Scientist: The target is a glutaredoxin domain-containing protein from Emiliania huxleyi: DSEIDVLRKNRIAQMKARAQLRSAWLAKGHGVYAALSGEGALLSELPKHERAVVLFGSRGAPSHLTEALHLHLRQLSVVHVETYFAHLDAEEAPLISSMVELAELPTLLLCEGGRVTGQLAGVDRTFTTEGVAYELGQRGLVH

The starting design is a 65-residue minibinder: SMTEEELEELLEKAYKQAYKEVKELKKKKDASESKKEQLEYINKAFDLLVDYESMVEAYIEEYLQ

Computed backbone of the complex, before any changes:
């Protein structure tokens, strides 16, 4: 085979693998911004996903920041299907929520392989969706 | 067979134990100056709560049989 034929075959194989990965992620339920209905739901979902971003908000104290984060994460969930995006009301997960800084709600828990590997607190309303994506990318949560 | 009252007592006892253990992990997390250690305590709490959820499921399954 010529060198051109090898490069062409490698490119096609890479495109095929990328499409298969995308299909697998969509089949897992990625590509949506999921609402988790309590501690049990969170605990059962985390191990299913290689990468997850979970917004902990407070239903009792809604804010412009929380609403902005919802919009950002919903947009990112459609674009970054390699990652599971979800949200949870802290009032519905009191034991887990006691382990995070309540004064920092809303907060993002960053999870890899079913474990919490980071937390983004203090994201303010000046962040764009691209700004949130950049911060997640720096931490390995999106590609 | 287990009565509803016995189930409720077992569930309440399990919750109180989980709450106590999470509070102890919270104290250790708050005393830690390392973000890495703080995340380890959060993950220990997740592990503990998985065990708690499994115990609750087992009690409910026994009651429903």
């Amino acid at each position: 085979d010529s060198e051109i034929d090898v490069l062409r075959k490698n490119r096609i194989a890479q495109m095929k693998a990328r499409a298969q990965l995308r299909s697998a992620w969509l089949a897992k339920g990625h590509g949506v911004y999921a609402a988790l209905s309590g501690e049990g739901a969170l605990l059962s979902e985390l191990p299913k996903h290689e990468r997850a971003v979970v917004l902990f908000g407070s239903r009792g104290a809604p804010s412009h920041l929380t609403e902005a984060l919802h919009l950002h994460l919903r947009q990112l969930s459609v674009v970054h299907v390699e990652t599971y995006f979800a949200h949870l009301d802290a009032e519905e997960a009191p034991l887990i929520s006691s382990m995070v800084e309540l004064a920092e709600l809303p907060t993002l828990l960053l999870c890899e392989g079913g474990r919490v590997t980071g937390q983004l607190a203090g994201v303010d309303r000046t962040f764009t969706t691209e700004g949130v994506a950049y911060e997640l990318g720096q931490r390995g949560l999106v590609h | 067979s287990m009565t509803e009252e016995e189930l409720e007592e077992l569930l309440e006892k399990a919750y109180k134990q989980a709450y106590k253990e999470v509070k102890e992990l919270k104290k250790k997390k708050d005393a830690s100056e390392s973000k890495k250690e703080q995340l380890e305590y959060i993950n220990k709490a997740f592990d503990l709560l998985v065990d708690y959820e499994s115990m609750v499921e087992a009690y409910i399954e026994e009651y429903l049989q």

How does it sit?

Colleague: All structures and binding outcomes here are computed, not measured. Two binder helices meet the target. On the first, Tyr15 and Tyr19 touch target Leu95, while Val22, Leu25, Lys26 and Lys29 gather around target Met99. On the second, Ile42 spans target Met99 and Val116, Asn43 hydrogen-bonds to that valine's backbone, Phe46 meets a hydrophobic patch, and Asp47 pairs with target Arg115.

Scientist: How does binding shift, if at all, with the binder edits p.Val22Pro and p.Phe46Leu?

Colleague: Predicted binding shifts sharply downward. Binder residue 22 trades target Met99 for Leu95, and residue 46 keeps only Ile96 of its target patch. Binder Lys29 also loses its hydrogen bond to target Met99's backbone. Proline may distort the first helix, though this round cannot separate the edits.

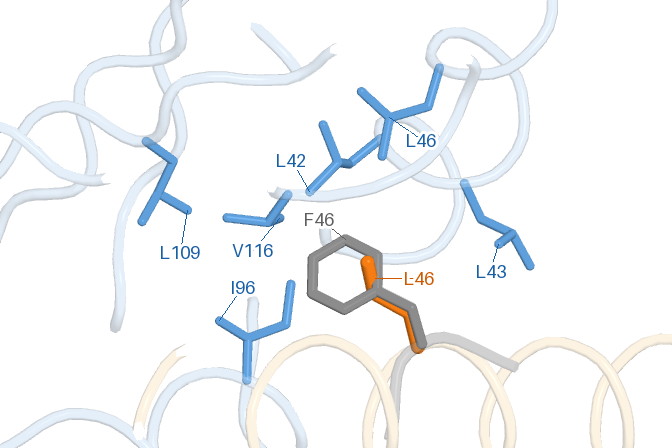
The p.Phe46Leu site, with the old side chain gray, the new one orange, and target residues including Leu43, Ile96 and Val116 blue. These views use one predicted model apiece and draw its polar contacts as dashes; some don't hold up in repeat predictions, and the text doesn't count them.

Scientist: Do p.Tyr19Leu and p.Asp47Trp weaken the interaction?

Colleague: Yes, the modelled interaction weakens greatly. Binder residue 19 still touches target Leu95, but tryptophan only grazes target Arg115, where aspartate made a salt bridge. Losing that charge pair plausibly contributes.

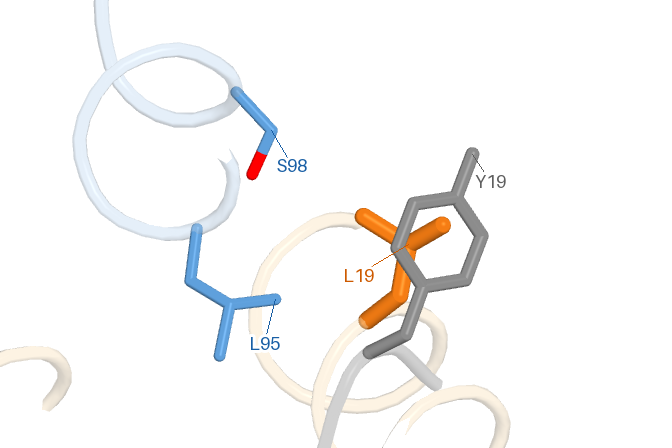
The p.Tyr19Leu edit beside target Leu95 and Ser98.

Scientist: Could p.Asn43Glu and p.Ala45Glu cost the binder some grip?

Colleague: Yes, the predicted grip loosens drastically, and no reliable pose emerges. Previously, binder Asn43 bonded to target Val116's backbone and binder Ala45 lay against target Met99. Burying negative charge at either spot is probably costly.

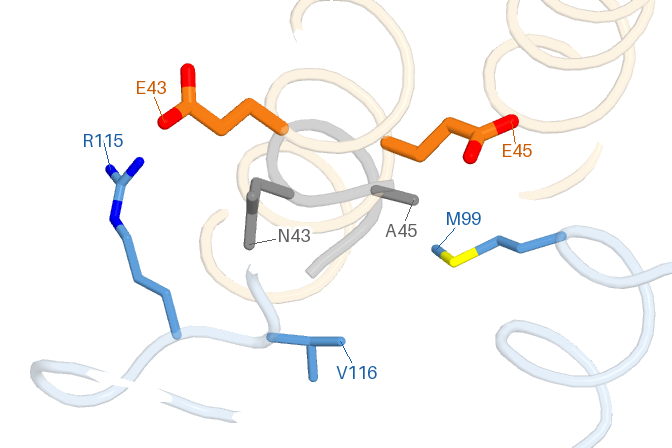
The p.Asn43Glu and p.Ala45Glu edits with target Met99, Arg115 and Val116.

Scientist: Which way does binding move with p.Tyr15Trp and p.Leu25Gln?

Colleague: Far downward, by prediction. Tryptophan keeps tyrosine's contact with target Leu95, but glutamine hardly reaches target Met99, and binder Phe46 loses target Leu42. A polar amide may cover methionine less well than leucine does, although either edit could be responsible.

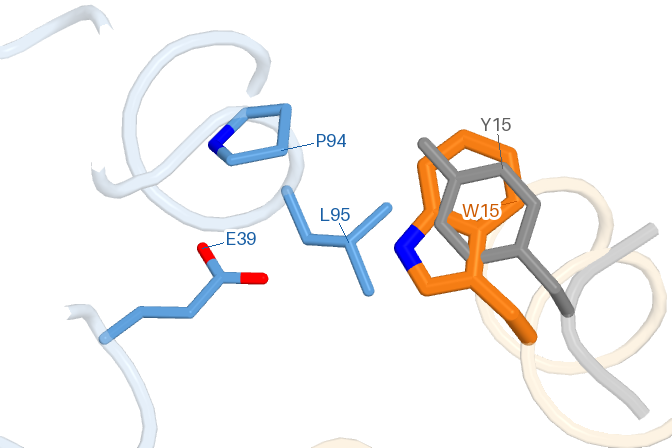
The p.Tyr15Trp edit near target Glu39, Pro94 and Leu95.

Scientist: Does p.Phe46Ser weaken the interaction?

Colleague: No, the predicted interaction tightens, and this becomes the parent, the design that further edits build on. Phenylalanine pressed against target Leu42, Leu43, Leu46, Ile96 and Val116, whereas serine merely brushes Leu43 and Ile96. Those contacts don't explain the gain; perhaps the ring crowded the interface.

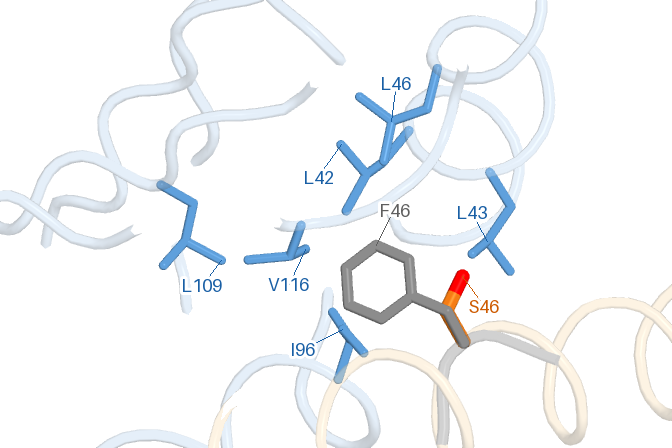
The p.Phe46Ser edit facing target Leu42, Leu43, Leu46, Ile96 and Val116.

Scientist: Could p.Val56Lys loosen the grip?

Colleague: No, the computed grip stays about as before, so the parent stands. Neither side chain at this second-helix position makes lasting contact with the target.

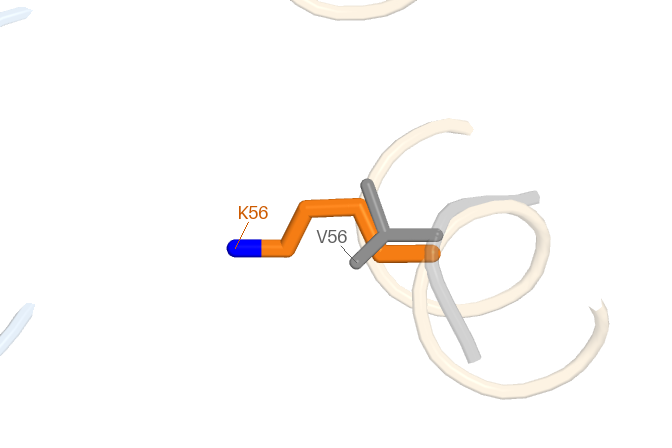
The p.Val56Lys edit, with no target residue close enough to draw.

Scientist: How does binding respond to p.Leu49Val with p.Val50Met?

Colleague: It hardly shifts in the prediction, and neither edit is kept. On the second helix, residue 49 retains target Leu95 and Ile96 and adds Glu39 and Leu43, while residue 50 largely lets go of target Leu43. The changes may offset each other.

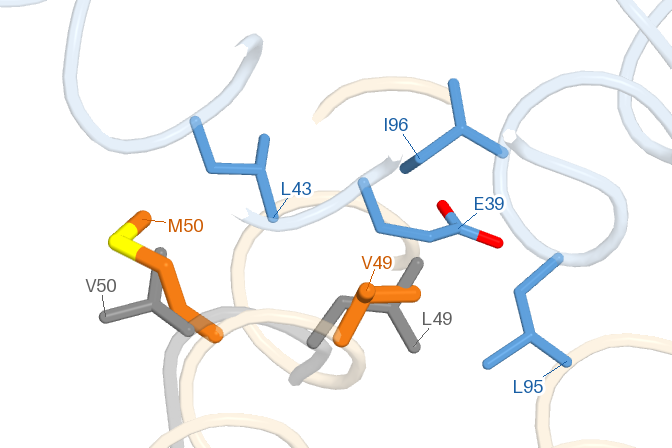
The p.Leu49Val and p.Val50Met edits with target Glu39, Leu43, Leu95 and Ile96.

Scientist: Is the interaction weaker with p.Asp30Gly?

Colleague: Yes, it is predicted to be far weaker, with no dependable pose. Binder Asp30 sits near target Glu101, so removing its like charge might seem helpful. Glycine's flexibility may instead destabilize the first helix.

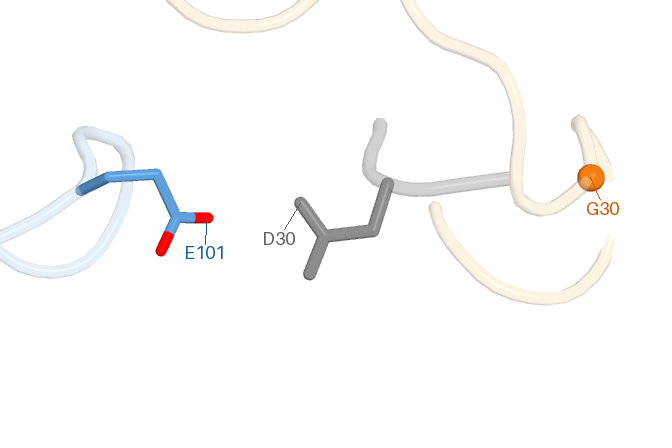
The p.Asp30Gly variant laid onto the parent's pose near target Glu101.

Scientist: Could p.Leu25Trp and p.Asp47Glu cost some grip?

Colleague: Yes, the modelled grip loosens severely, leaving the binder's placement uncertain. Tryptophan may be too bulky where leucine met target Met99, or the longer glutamate may pair poorly with target Arg115.

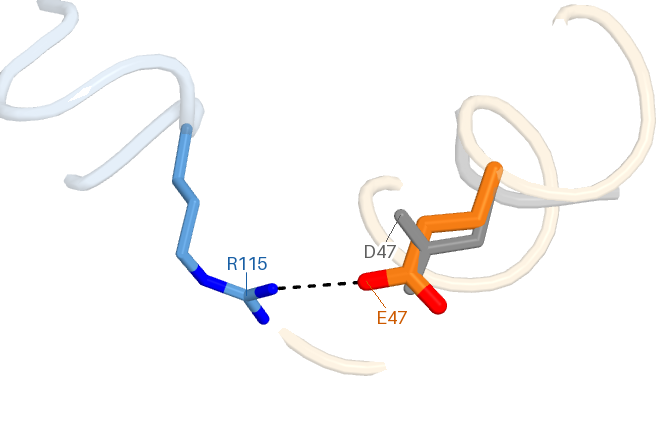
The p.Asp47Glu edit beside target Arg115.

Scientist: Does binding shift with p.Leu49Ala and p.Glu53Gln?

Colleague: Predicted binding shifts upward, and both edits join Ser46 in the parent. Binder residue 49 keeps target Leu95 and swaps Ile96 for Leu43, while residue 53 stays against target Gly40. Binder Ala18 and Val22 now reach target Leu95 too. Alanine may let the first helix settle closer, but removing glutamate's charge could also matter.

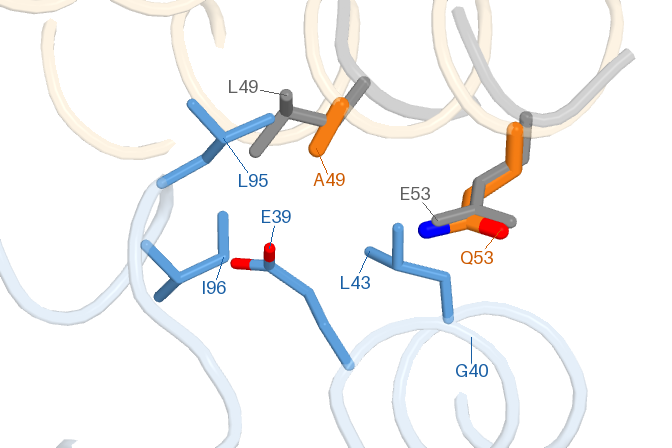
The p.Leu49Ala and p.Glu53Gln edits with target Gly40, Leu43, Leu95 and Ile96.

Scientist: Does p.Ser46Tyr weaken the interaction?

Colleague: Yes, the computed interaction weakens. Tyrosine rests on target Leu43, Leu46 and Ile96, a patch serine scarcely touched, yet binder Gln53 loses target Gly40. As with phenylalanine, a ring here may prevent the helix from seating well.

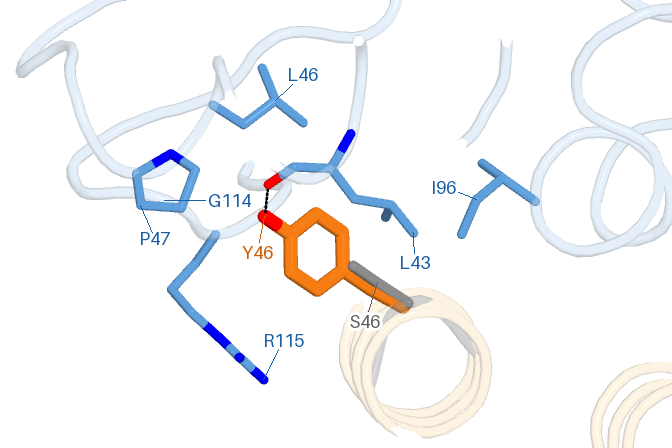
The p.Ser46Tyr edit among target Leu43, Leu46 and Ile96.

Scientist: Might p.Asn43Leu cost the binder some hold?

Colleague: Yes, much of its predicted hold goes, and the pose becomes unreliable. Asparagine lay against target Arg115 and Val116, bonding to the latter's backbone. Leucine is similar in size but has no side-chain group for hydrogen bonding, which suggests that bond is an anchor.

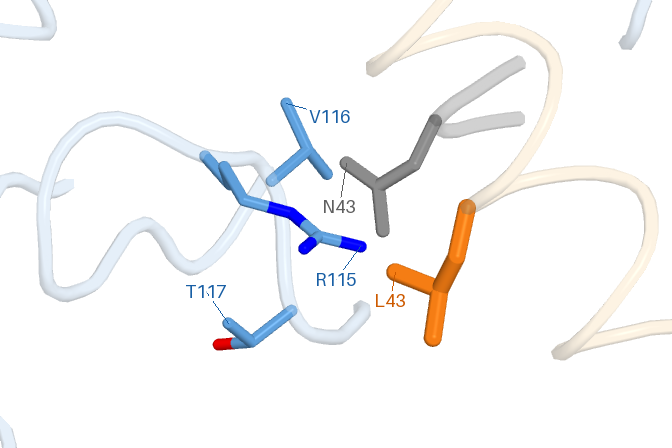
The p.Asn43Leu edit alongside target Arg115, Val116 and Thr117.

Scientist: What happens to binding with p.Asp30Asn and p.Glu40Lys?

Colleague: It is predicted to shift downward. Asparagine removes the like charge near target Glu101, binder Lys26 gains a hydrogen bond to target Ser98's backbone, and binder residue 40 has no steady contact either way. These contacts don't account for the decline.

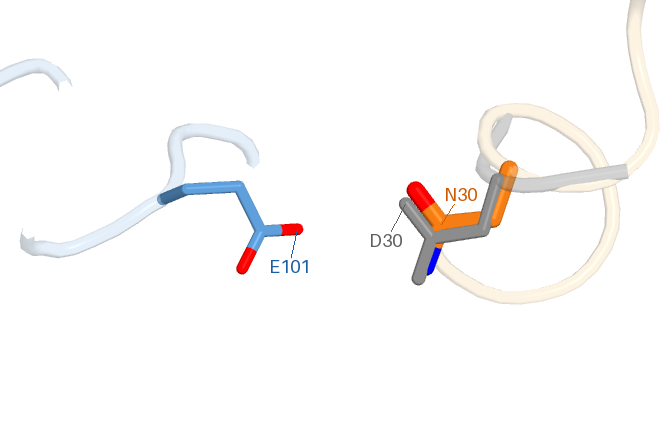
The p.Asp30Asn edit near target Glu101.

Scientist: Does p.Ile42Thr make the interaction weaker?

Colleague: Yes, far weaker in the prediction, with no trustworthy pose. Isoleucine bridged target Met99 and Val116, and the smaller, more polar threonine probably cannot fill that hydrophobic space.

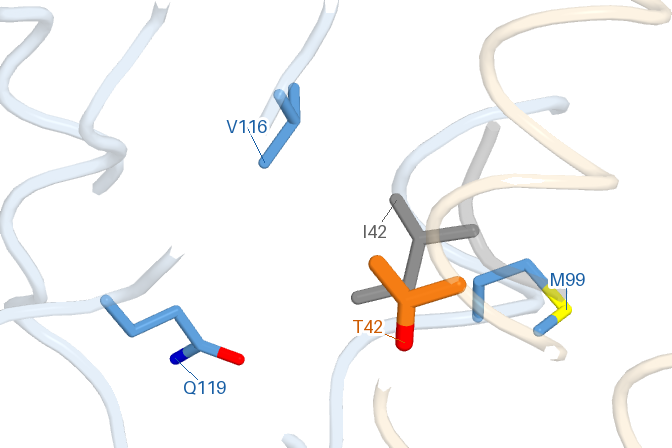
The p.Ile42Thr edit with target Met99, Val116 and Gln119.

Scientist: Could p.Val50Lys reduce the grip?

Colleague: No, the expected grip is essentially unchanged, and the parent stays. Like valine, lysine touches target Leu43, though it brings positive charge near target Arg115. Its long carbon chain presumably stands in for valine.

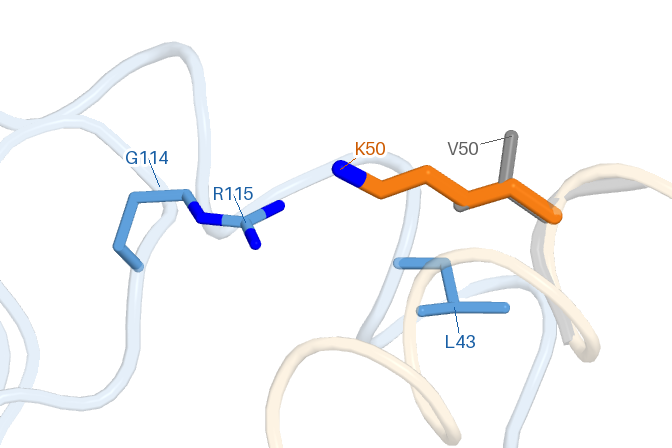
The p.Val50Lys edit near target Leu43, Gly114 and Arg115.

Scientist: How does binding shift with p.Tyr41Glu and p.Asn43Ser?

Colleague: Modelled binding drops steeply, and the pose is unresolved. Serine may be too short for asparagine's bond to target Val116. Binder Tyr41 only skimmed target Met99, but replacing it could disturb the binder's own fold.

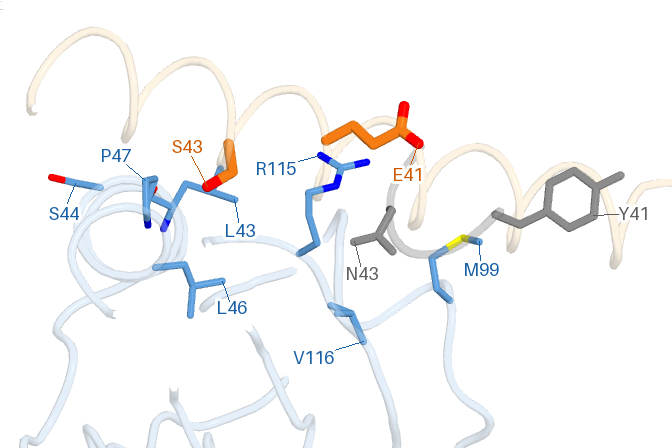
The p.Tyr41Glu and p.Asn43Ser variant laid onto the parent's pose, with target residues including Met99, Arg115 and Val116.

Scientist: Do p.Asn43Trp and p.Ala49Arg weaken the interaction?

Colleague: Yes, the predicted interaction weakens greatly, without a credible pose. Tryptophan likely forfeits the bond to target Val116, while arginine puts bulk and charge where alanine met target Leu43 and Leu95. Either might suffice.

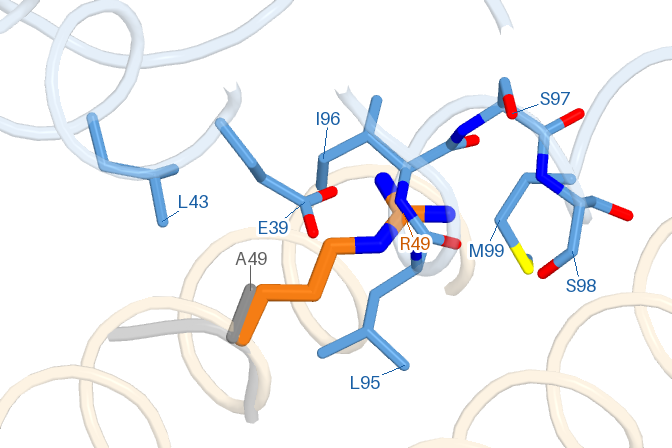
The p.Ala49Arg edit laid onto the parent's pose, near target Leu43, Leu95 and Ile96.

Scientist: Which design comes out best?

Colleague: The one carrying p.Phe46Ser, p.Leu49Ala and p.Glu53Gln. It has a confidently modelled interface and is predicted to bind far better than the start: SMTEEELEELLEKAYKQAYKEVKELKKKKDASESKKEQLEYINKASDLAVDYQSMVEAYIEEYLQ

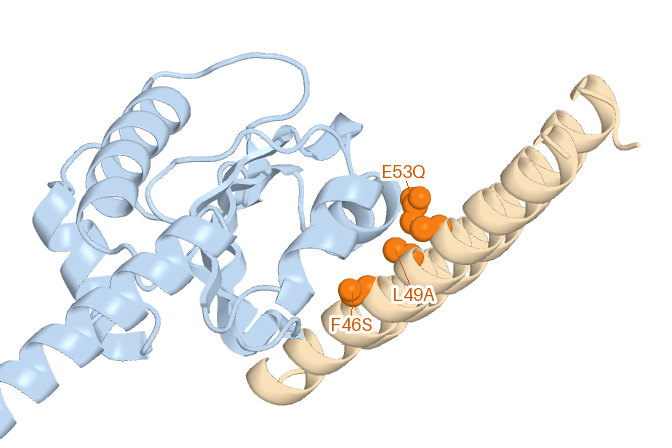
The final complex, with the target pale blue, the binder pale orange and side chains that differ from the start as orange spheres.

Scientist: What does this target want from a binder?

Colleague: The predictions favor asparagine at binder position 43, bonding to target Val116's backbone, and hydrophobic isoleucine at 42, spanning target Met99 and Val116. They also favor small serine over an aromatic ring at binder position 46, even though it touches less. Single edits support all three.

Paired edits suggest, less firmly, that the binder does well with small Ala49 and neutral Gln53, nonpolar Val22 and Leu25 over the target's Leu95 and Met99 patch, and Asp47 opposite target Arg115. Binder positions 50 and 56 tolerate lysine, and Asp30 is best kept despite the nearby like charge. The things to avoid appear to be proline or glycine in the first helix, charge at binder positions 45 and 49, and bulk added merely to make more contact.